User: The target is phosphoribosylglycinamide formyltransferase from Haemophilus influenzae.

Target sequence: MKKIAVLISGQGTNLQTIIDACHSGDIPAKIACVISNKADAYGLVRAKQAQIPQAVFLRKNFSNNLEMDDAIGDYLQSLAVDLIVLAGYMKILTPKFTQRFAGKILNIHPSLLPKYAGLNTYQRAIEAGDNEHGTTVHFVNEEVDGGAIVLQAKVPIFPEDSIEEVEARTREQEYQIYPLVIKWFTEGRLRLKDNLAYLDGKALPKSGYANE

Starting minibinder: QLEEIKKDIKEIYKFIKEEAKPSDAKEIKKELEKIHSRLANSFVKAKMEGEDFEKLEKIKKEYKKEADKFDEAENEYYKLA

The two are predicted to dock like this:
């Protein structure tokens, strides 16, 4: 049984979806811990309710980001974590951390990467006049939102959509595709090699398995 | 379930192209959003059952056809709206 850790900073809606999928057996893994860099993150409540160990690492308790990431890394190693899942974790990981866990860190970002790296993706897509948006699951490297893409899900943008409408449509797809990618990883079907995602030994396109 | 989604895509495309008026735009948007959600969710659920790459490729090809048809319906909606 593979062990995963989920890193959060806030509400933890993707965390809840992952908890549910592990509980149902859709993801053949155990959530060994939930880590937050914010003491008041609601995702910690979700972890407690699911009887999952939780830990809080506050930036103010460390001299710098490197020491904070080293402490998190040591904790994860002590638990023999096989996969690190970023689910609304708002702190940029240090290059040392990403190298330490190379090929073992996944993130989900609410855009069709490489478009709209960074913040405010829904507003940027609407203001650009895009007719579609989406979300991307990718391996994490030292570049912000820049690692190998595994899977993208597209959603339509309709005329006169609000930011909230596009966000809700996109989040619905996040809740569907993130458990799927985590399932692939925990089944040993997904791996990172030479900055490219491989599924069942086949190199995926740069845009991931399916961008439909 | 996929057969029902296929039927709904075909029907809404025909309605938008042949019958719909600008006053129908809000209801059509609601129906397109619902159909998209059903199609996308069905696709993910089917991928959950895909045990190997060959099964996943078969699923992808089947759903690609329907995604393209949905895109055609969306394009007709943009002409209307």
């Amino acid at each position: 049984m593979k062990k995963i850790a989920v890193l959060i900073s806030g509400q933890g809606t993707n965390l809840q979806t992952i908890i549910d999928a592990c509980h149902s057996g859709d993801i053949p893994a155990k959530i060994a811990c939930v880590i937050s860099n914010k003491a008041d993150a609601y995702g910690l409540v979700r972890a407690k309710q699911a009887q999952i160990p939780q830990a809080v690492f506050l930036r103010k308790n460390f001299s710098n980001n490197l020491e904070m990431d080293d402490a998190i890394g040591d904790y994860l190693q002590s638990l023999a974590v096989d996969l690190i899942v970023l689910a609304g974790y708002m702190k940029i990981l240090t290059p040392k951390f990403t190298q330490r866990f190379a090929g073992k860190i996944l993130n989900i970002h609410p855009s069709l990467l490489p478009k709209y790296a960074g913040l405010n993706t829904y507003q940027r897509a609407i203001e650009a006049g895009d007719n579609e948006h989406g979300t991307t699951v990718h391996f994490v490297n030292e570049e912000v939102d820049g690692g190998a893409i595994v899977l993208q899900a597209k959603v339509p943008i309709f005329p006169e959509d609000s930011i909230e409408e596009v966000e809700a449509r996109t989040r619905e797809q996040e809740y569907q595709i993130y458990p799927l990618v985590i399932k692939w990883f925990t089944e040993g079907r997904l791996r990172l090699k030479d900055n490219l995602a491989y599924l069942d030994g086949k190199a995926l396109p740069k845009s991931g398995y399916a961008n439909e | 379930q996929l057969e029902e989604i296929k039927k709904d895509i075909k029907e809404i495309y025909k309605f938008i192209k042949e019958e719909a008026k600008p006053s129908d735009a809000k209801e059509i948007k609601k129906e397109l959003e619902k159909i998209h959600s059903r199609l996308a969710n069905s696709f993910v659920k089917a991928k959950m059952e895909g045990e190997d790459f060959e099964k996943l490729e078969k699923i992808k090809k089947e759903y690609k056809k329907e995604a393209d048809k949905f895109d055609e319906a969306e394009n007709e909606y943009y002409k209307l709206a």

All structures and binding effects here are inferred by computation, not observed in experiments.

What does the binder mutation Leu56→Trp do?

Model: Leu56, in helix 3, rests against target Trp184 and Tyr209, and its backbone hydrogen-bonds to Tyr209. Predicted binding is reduced. Tryptophan still touches Tyr209 but loses Trp184 and the hydrogen bond, suggesting that it is too bulky to sit where leucine does.

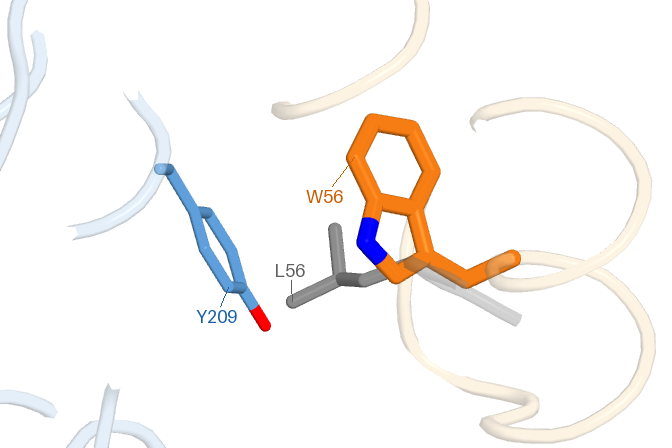
Leu56→Trp beside target Tyr209, with the old binder overlaid on the new pose, the old side chain gray, the new one orange and target residues blue. Only one of the repeated predictions is pictured each time, with dashes for its possible hydrogen bonds; the discussion ignores those that don't recur across predictions.

User: What about Lys29→Ala with His36→Val?

Model: Both are in helix 2. Lys29 touches target Phe158 and forms salt bridges with Asp161 and Glu165, while His36 meets target Val155 and Pro156 and hydrogen-bonds to the Lys154 backbone. The result is a large predicted loss. The mutant cannot be placed reliably, perhaps because those polar links are gone, though neither mutation can be blamed individually.

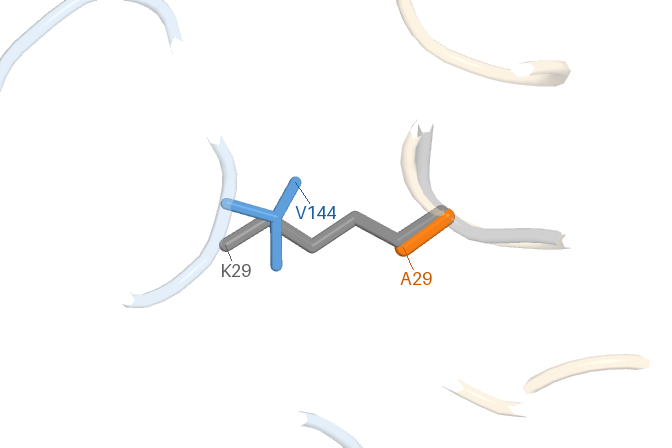
Lys29→Ala with target Val144, the old binder overlaid on the new pose.

User: And Lys29→Asn with Leu56→Asp?

Model: These replace the salt-bridging lysine and the leucine beside target Trp184 and Tyr209. Predicted binding is far weaker. The binder sits differently, and neither new residue keeps a consistent contact. Removing a positive charge near acids and adding a negative one near aromatic rings could both contribute.

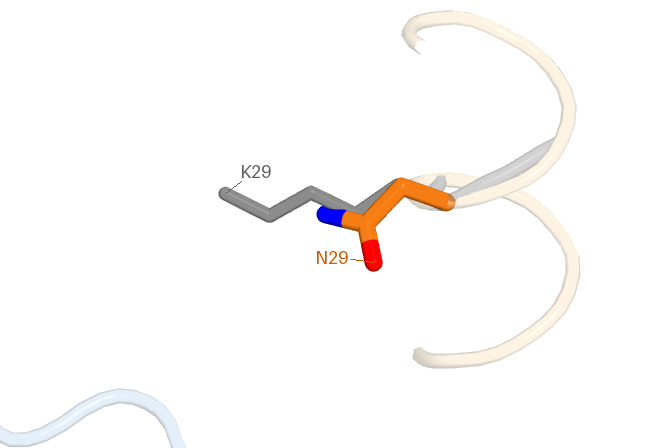
Lys29→Asn, the old binder overlaid on the new pose, with no target residue near enough to show.

User: How does Lys60→Trp fare?

Model: Lys60, in helix 3, lies against target Tyr209. The mutation is predicted to be severely damaging. No dependable arrangement of the complex emerges, so contacts cannot tell us why.

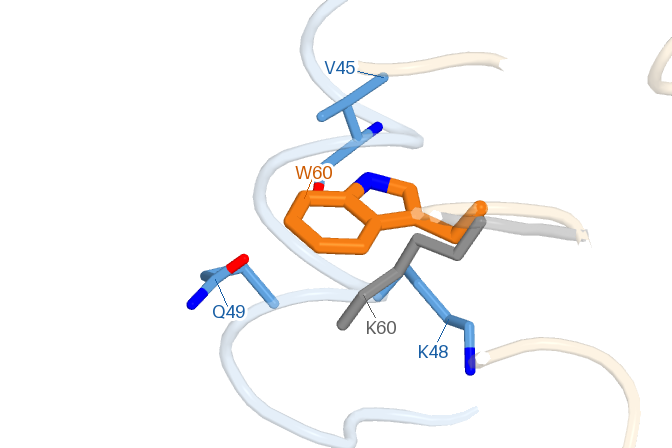
Lys60→Trp with target Val45, Lys48 and Gln49, the old binder overlaid on the new pose.

User: What happens with Leu56→Gln?

Model: This changes only the leucine touching target Trp184 and Tyr209. The mutant is expected to be a much weaker binder. Its placement is uncertain, but glutamine is similar in size and polar, so the site probably needs a hydrophobic side chain.

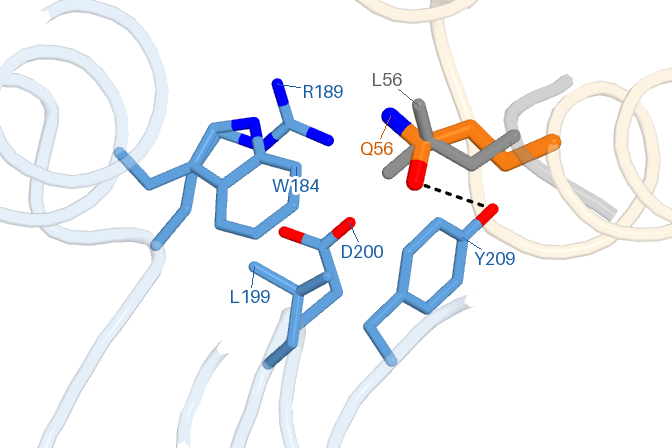
Leu56→Gln with target Trp184, Arg189, Leu199, Asp200 and Tyr209.

User: And Asn41→Tyr together with Gly50→Asp?

Model: Asn41, in helix 2, hydrogen-bonds to target Gln173 and touches Gln176. Gly50, in the following loop, hydrogen-bonds through its backbone to target Arg189. Predicted binding is greatly reduced, and the modelled complex is unreliable. Tyrosine might crowd its neighbours or aspartate might disturb the loop, but their effects cannot be separated.

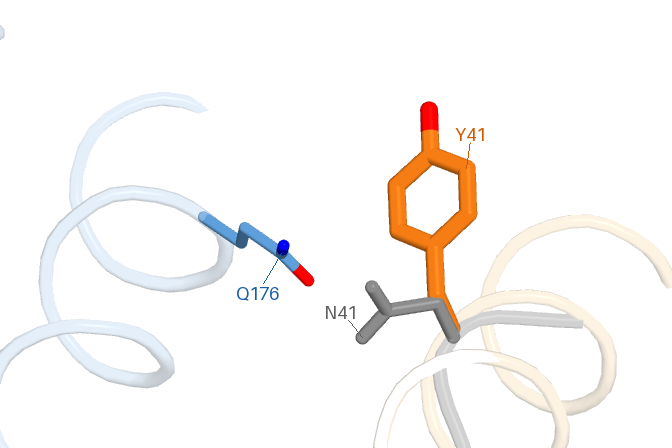
Asn41→Tyr near target Gln176, the old binder overlaid on the new pose.

User: What does Tyr78→Arg do?

Model: Tyr78, late in helix 3, touches target Asn131 and Pro159 and hydrogen-bonds to the Ile157 backbone. There is a large predicted gain, and this mutant replaces the start as the best design so far. Arginine keeps the Ile157 bond and adds hydrogen bonds to the side chain and backbone of Asn131. Its reach and multiple donors probably suit the oxygens on these target loops.

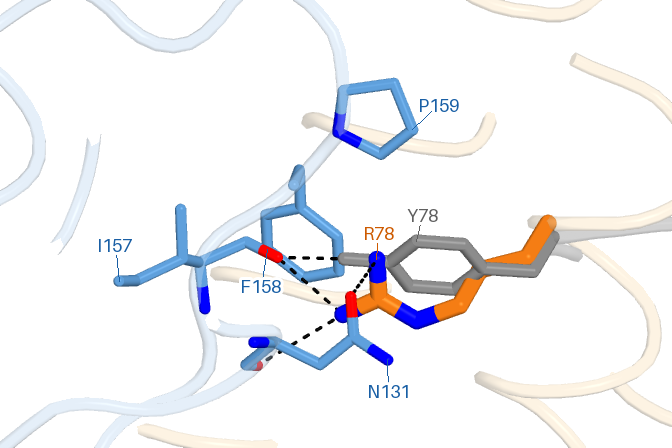
Tyr78→Arg among target Asn131, Ile157, Phe158 and Pro159.

User: With Arg78 carried forward, what about Lys60→Phe?

Model: This again replaces the lysine against target Tyr209. Predicted binding is much weaker. Phenylalanine meets target Ala210 and Asn211 instead, while binder Gly50 and Phe53 lose target Arg189 and Leu199, respectively. Taken with the tryptophan mutant, this suggests that rigid rings fit less well here than a slender, flexible chain.

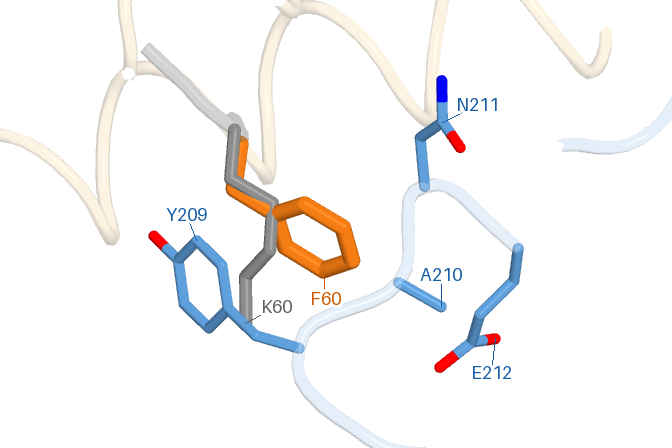
Lys60→Phe near target Tyr209, Ala210, Asn211 and Glu212.

User: And Glu74→Thr?

Model: Glu74, in helix 3, leans on target Phe158. Predicted binding is essentially unchanged, and the mutation is not kept. Threonine touches the same ring, so the contact seems not to need a negative charge.

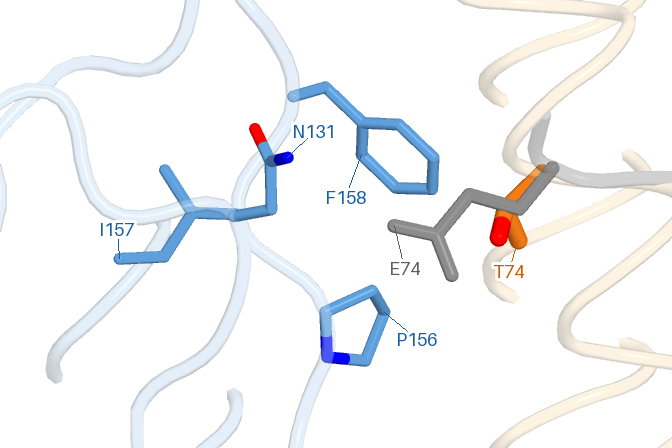
Glu74→Thr with target Asn131, Pro156, Ile157 and Phe158.

User: What about Phe53→Asp with Glu74→Ala?

Model: Phe53, in helix 3, nestles among target Leu199, Asp200, Lys202 and Tyr209, while Glu74 touches target Phe158. The pair brings a predicted loss. Aspartate forms a salt bridge with Lys202 but sits near the like-charged Asp200 and gives up the ring's packing. Binder Leu56 also loses target Trp184, and alanine only grazes Phe158. Losing the Phe53 ring is a plausible cause, though it is not tested alone.

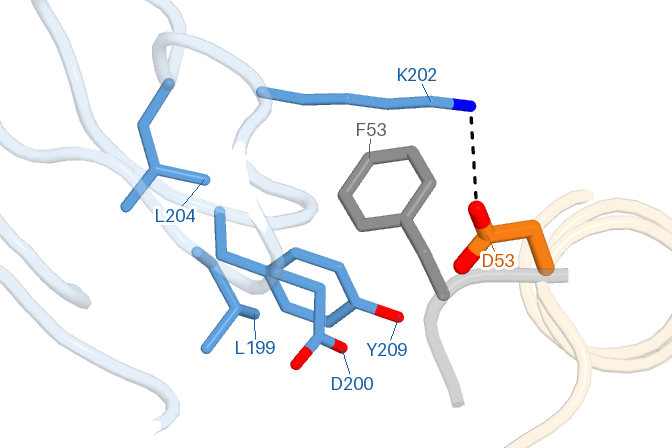
Phe53→Asp among target Leu199, Asp200, Lys202, Leu204 and Tyr209.

User: How does Arg78→Val compare?

Model: Arg78 hydrogen-bonds to target Asn131 and Ile157. This mutant is expected to be a weaker binder than the best design so far. Valine touches target Pro159, but its short side chain cannot form hydrogen bonds, which likely explains the difference.

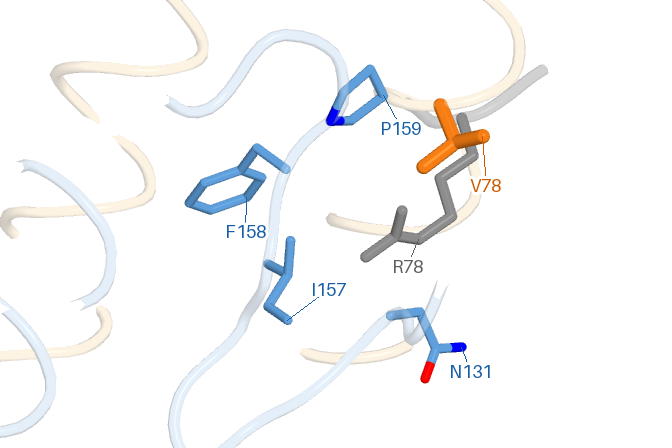
Arg78→Val beside target Asn131, Ile157, Phe158 and Pro159.

User: What does Glu33→Arg do?

Model: Glu33, in helix 2, forms a salt bridge with target Arg169. The reversal is predicted to be tolerated, with about the same binding, so glutamate stays. Arginine touches target Phe158 and pairs with Asp161 and Glu165, but lies near the positive Arg169, and binder Lys29 loses its bridge to Glu165. On this patch of mixed charge, the effects may cancel.

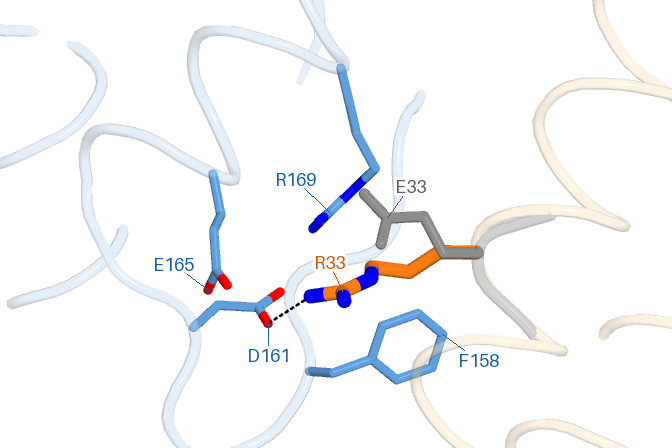
Glu33→Arg with target Phe158, Asp161, Glu165 and Arg169.

User: And Glu74→Trp?

Model: This swaps the glutamate on target Phe158 for a large aromatic. There is no clear predicted gain or loss, and it is not carried forward. Tryptophan spans target Asn131, Pro156 and Phe158, but binder Arg78 loses its hydrogen bonds to Asn131, possibly offsetting the extra packing.

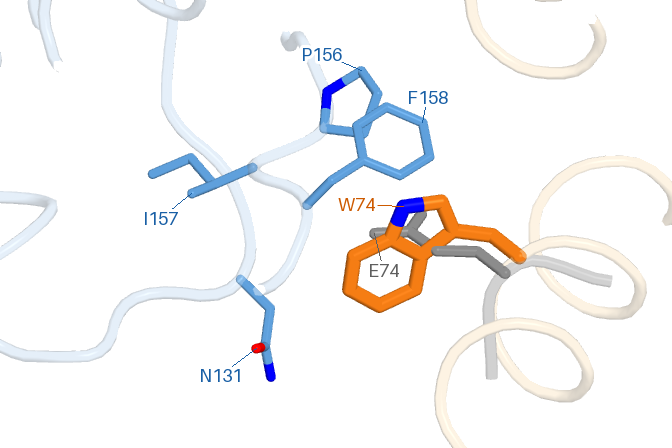
Glu74→Trp near target Asn131, Pro156, Ile157 and Phe158.

User: What about Glu74→Met with Ala81→Val?

Model: Glu74 contacts target Phe158, and Ala81, at the binder's C-terminus, just brushes target Pro159. Predicted binding is improved, making this the best design so far. Methionine reaches target Pro156 as well as Phe158, valine settles against Pro159, and binder Phe70 now meets Pro156 too. Fuller hydrophobic coverage probably helps, though either mutation could be responsible.

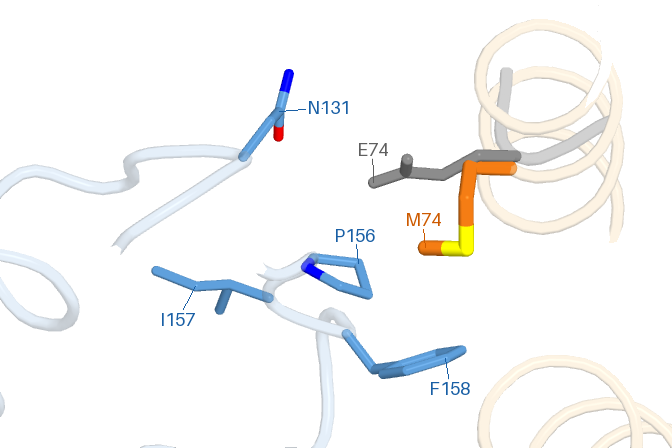
Glu74→Met with target Asn131, Pro156, Ile157 and Phe158.

User: Building on that, what do Gly50→Ala and Glu51→Lys do?

Model: In the loop between helices 2 and 3, the Gly50 backbone hydrogen-bonds to target Arg189, which Glu51 scarcely reaches. The pair is predicted to be slightly advantageous and is kept. Alanine retains the backbone bond, lysine likewise only skims Arg189, and binder Glu57 regains a hydrogen bond to target Tyr209. Contacts at the mutated positions do not explain the small difference.

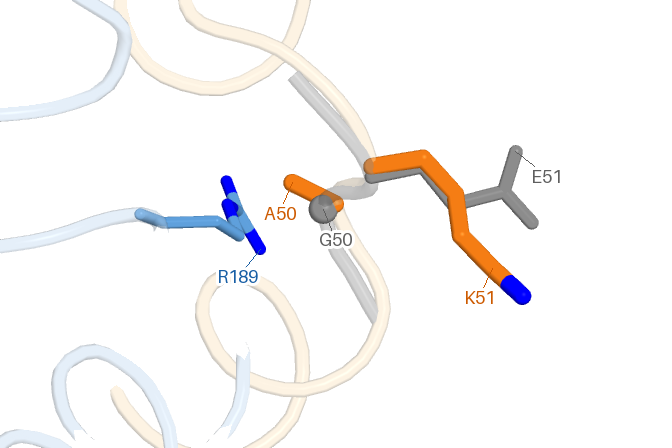
Gly50→Ala and Glu51→Lys near target Arg189.

User: Which design comes out best overall?

Model: The one combining Gly50→Ala, Glu51→Lys, Glu74→Met, Tyr78→Arg and Ala81→Val. Its predicted binding is far stronger than the starting design's, and its interface is modelled with confidence.

Final sequence: QLEEIKKDIKEIYKFIKEEAKPSDAKEIKKELEKIHSRLANSFVKAKMEAKDFEKLEKIKKEYKKEADKFDEAMNEYRKLV

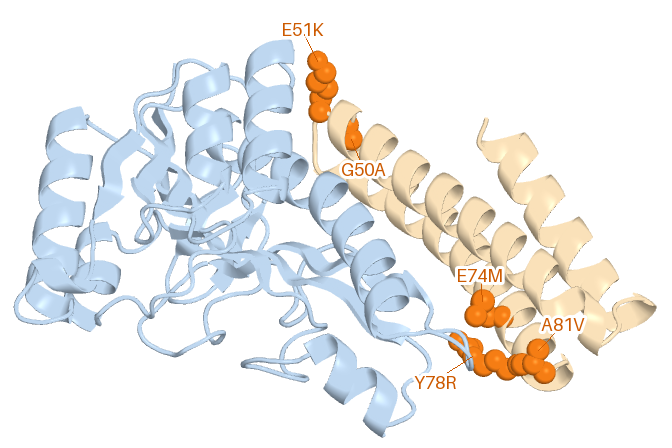
The whole final complex, with the target pale blue, the binder pale orange and side chains that differ from the start as orange spheres.

User: What does this target want from a binder?

Model: The predictions favor arginine over tyrosine or valine at binder position 78, where it donates hydrogen bonds to target Asn131 and Ile157. Nearby, they favor the hydrophobic pair Met74 and Val81 against target Pro156, Phe158 and Pro159, although position 74 accepts varied side chains.

Around target Trp184, Leu199 and Tyr209, they favor a medium-sized hydrophobic leucine at binder position 56, a flexible lysine at 60 and probably an aromatic ring at 53. In helix 2, they support keeping Lys29 for its salt bridges, His36 for its hydrogen bond and the small, polar Asn41, though that evidence comes only from paired mutations. Position 33 accepts either charge, and Ala50 with Lys51 is mildly preferred in the loop.

The clearest things the predictions advise against are polar or oversized side chains at 56, aromatic rings at 60 and a short, nonpolar side chain at 78.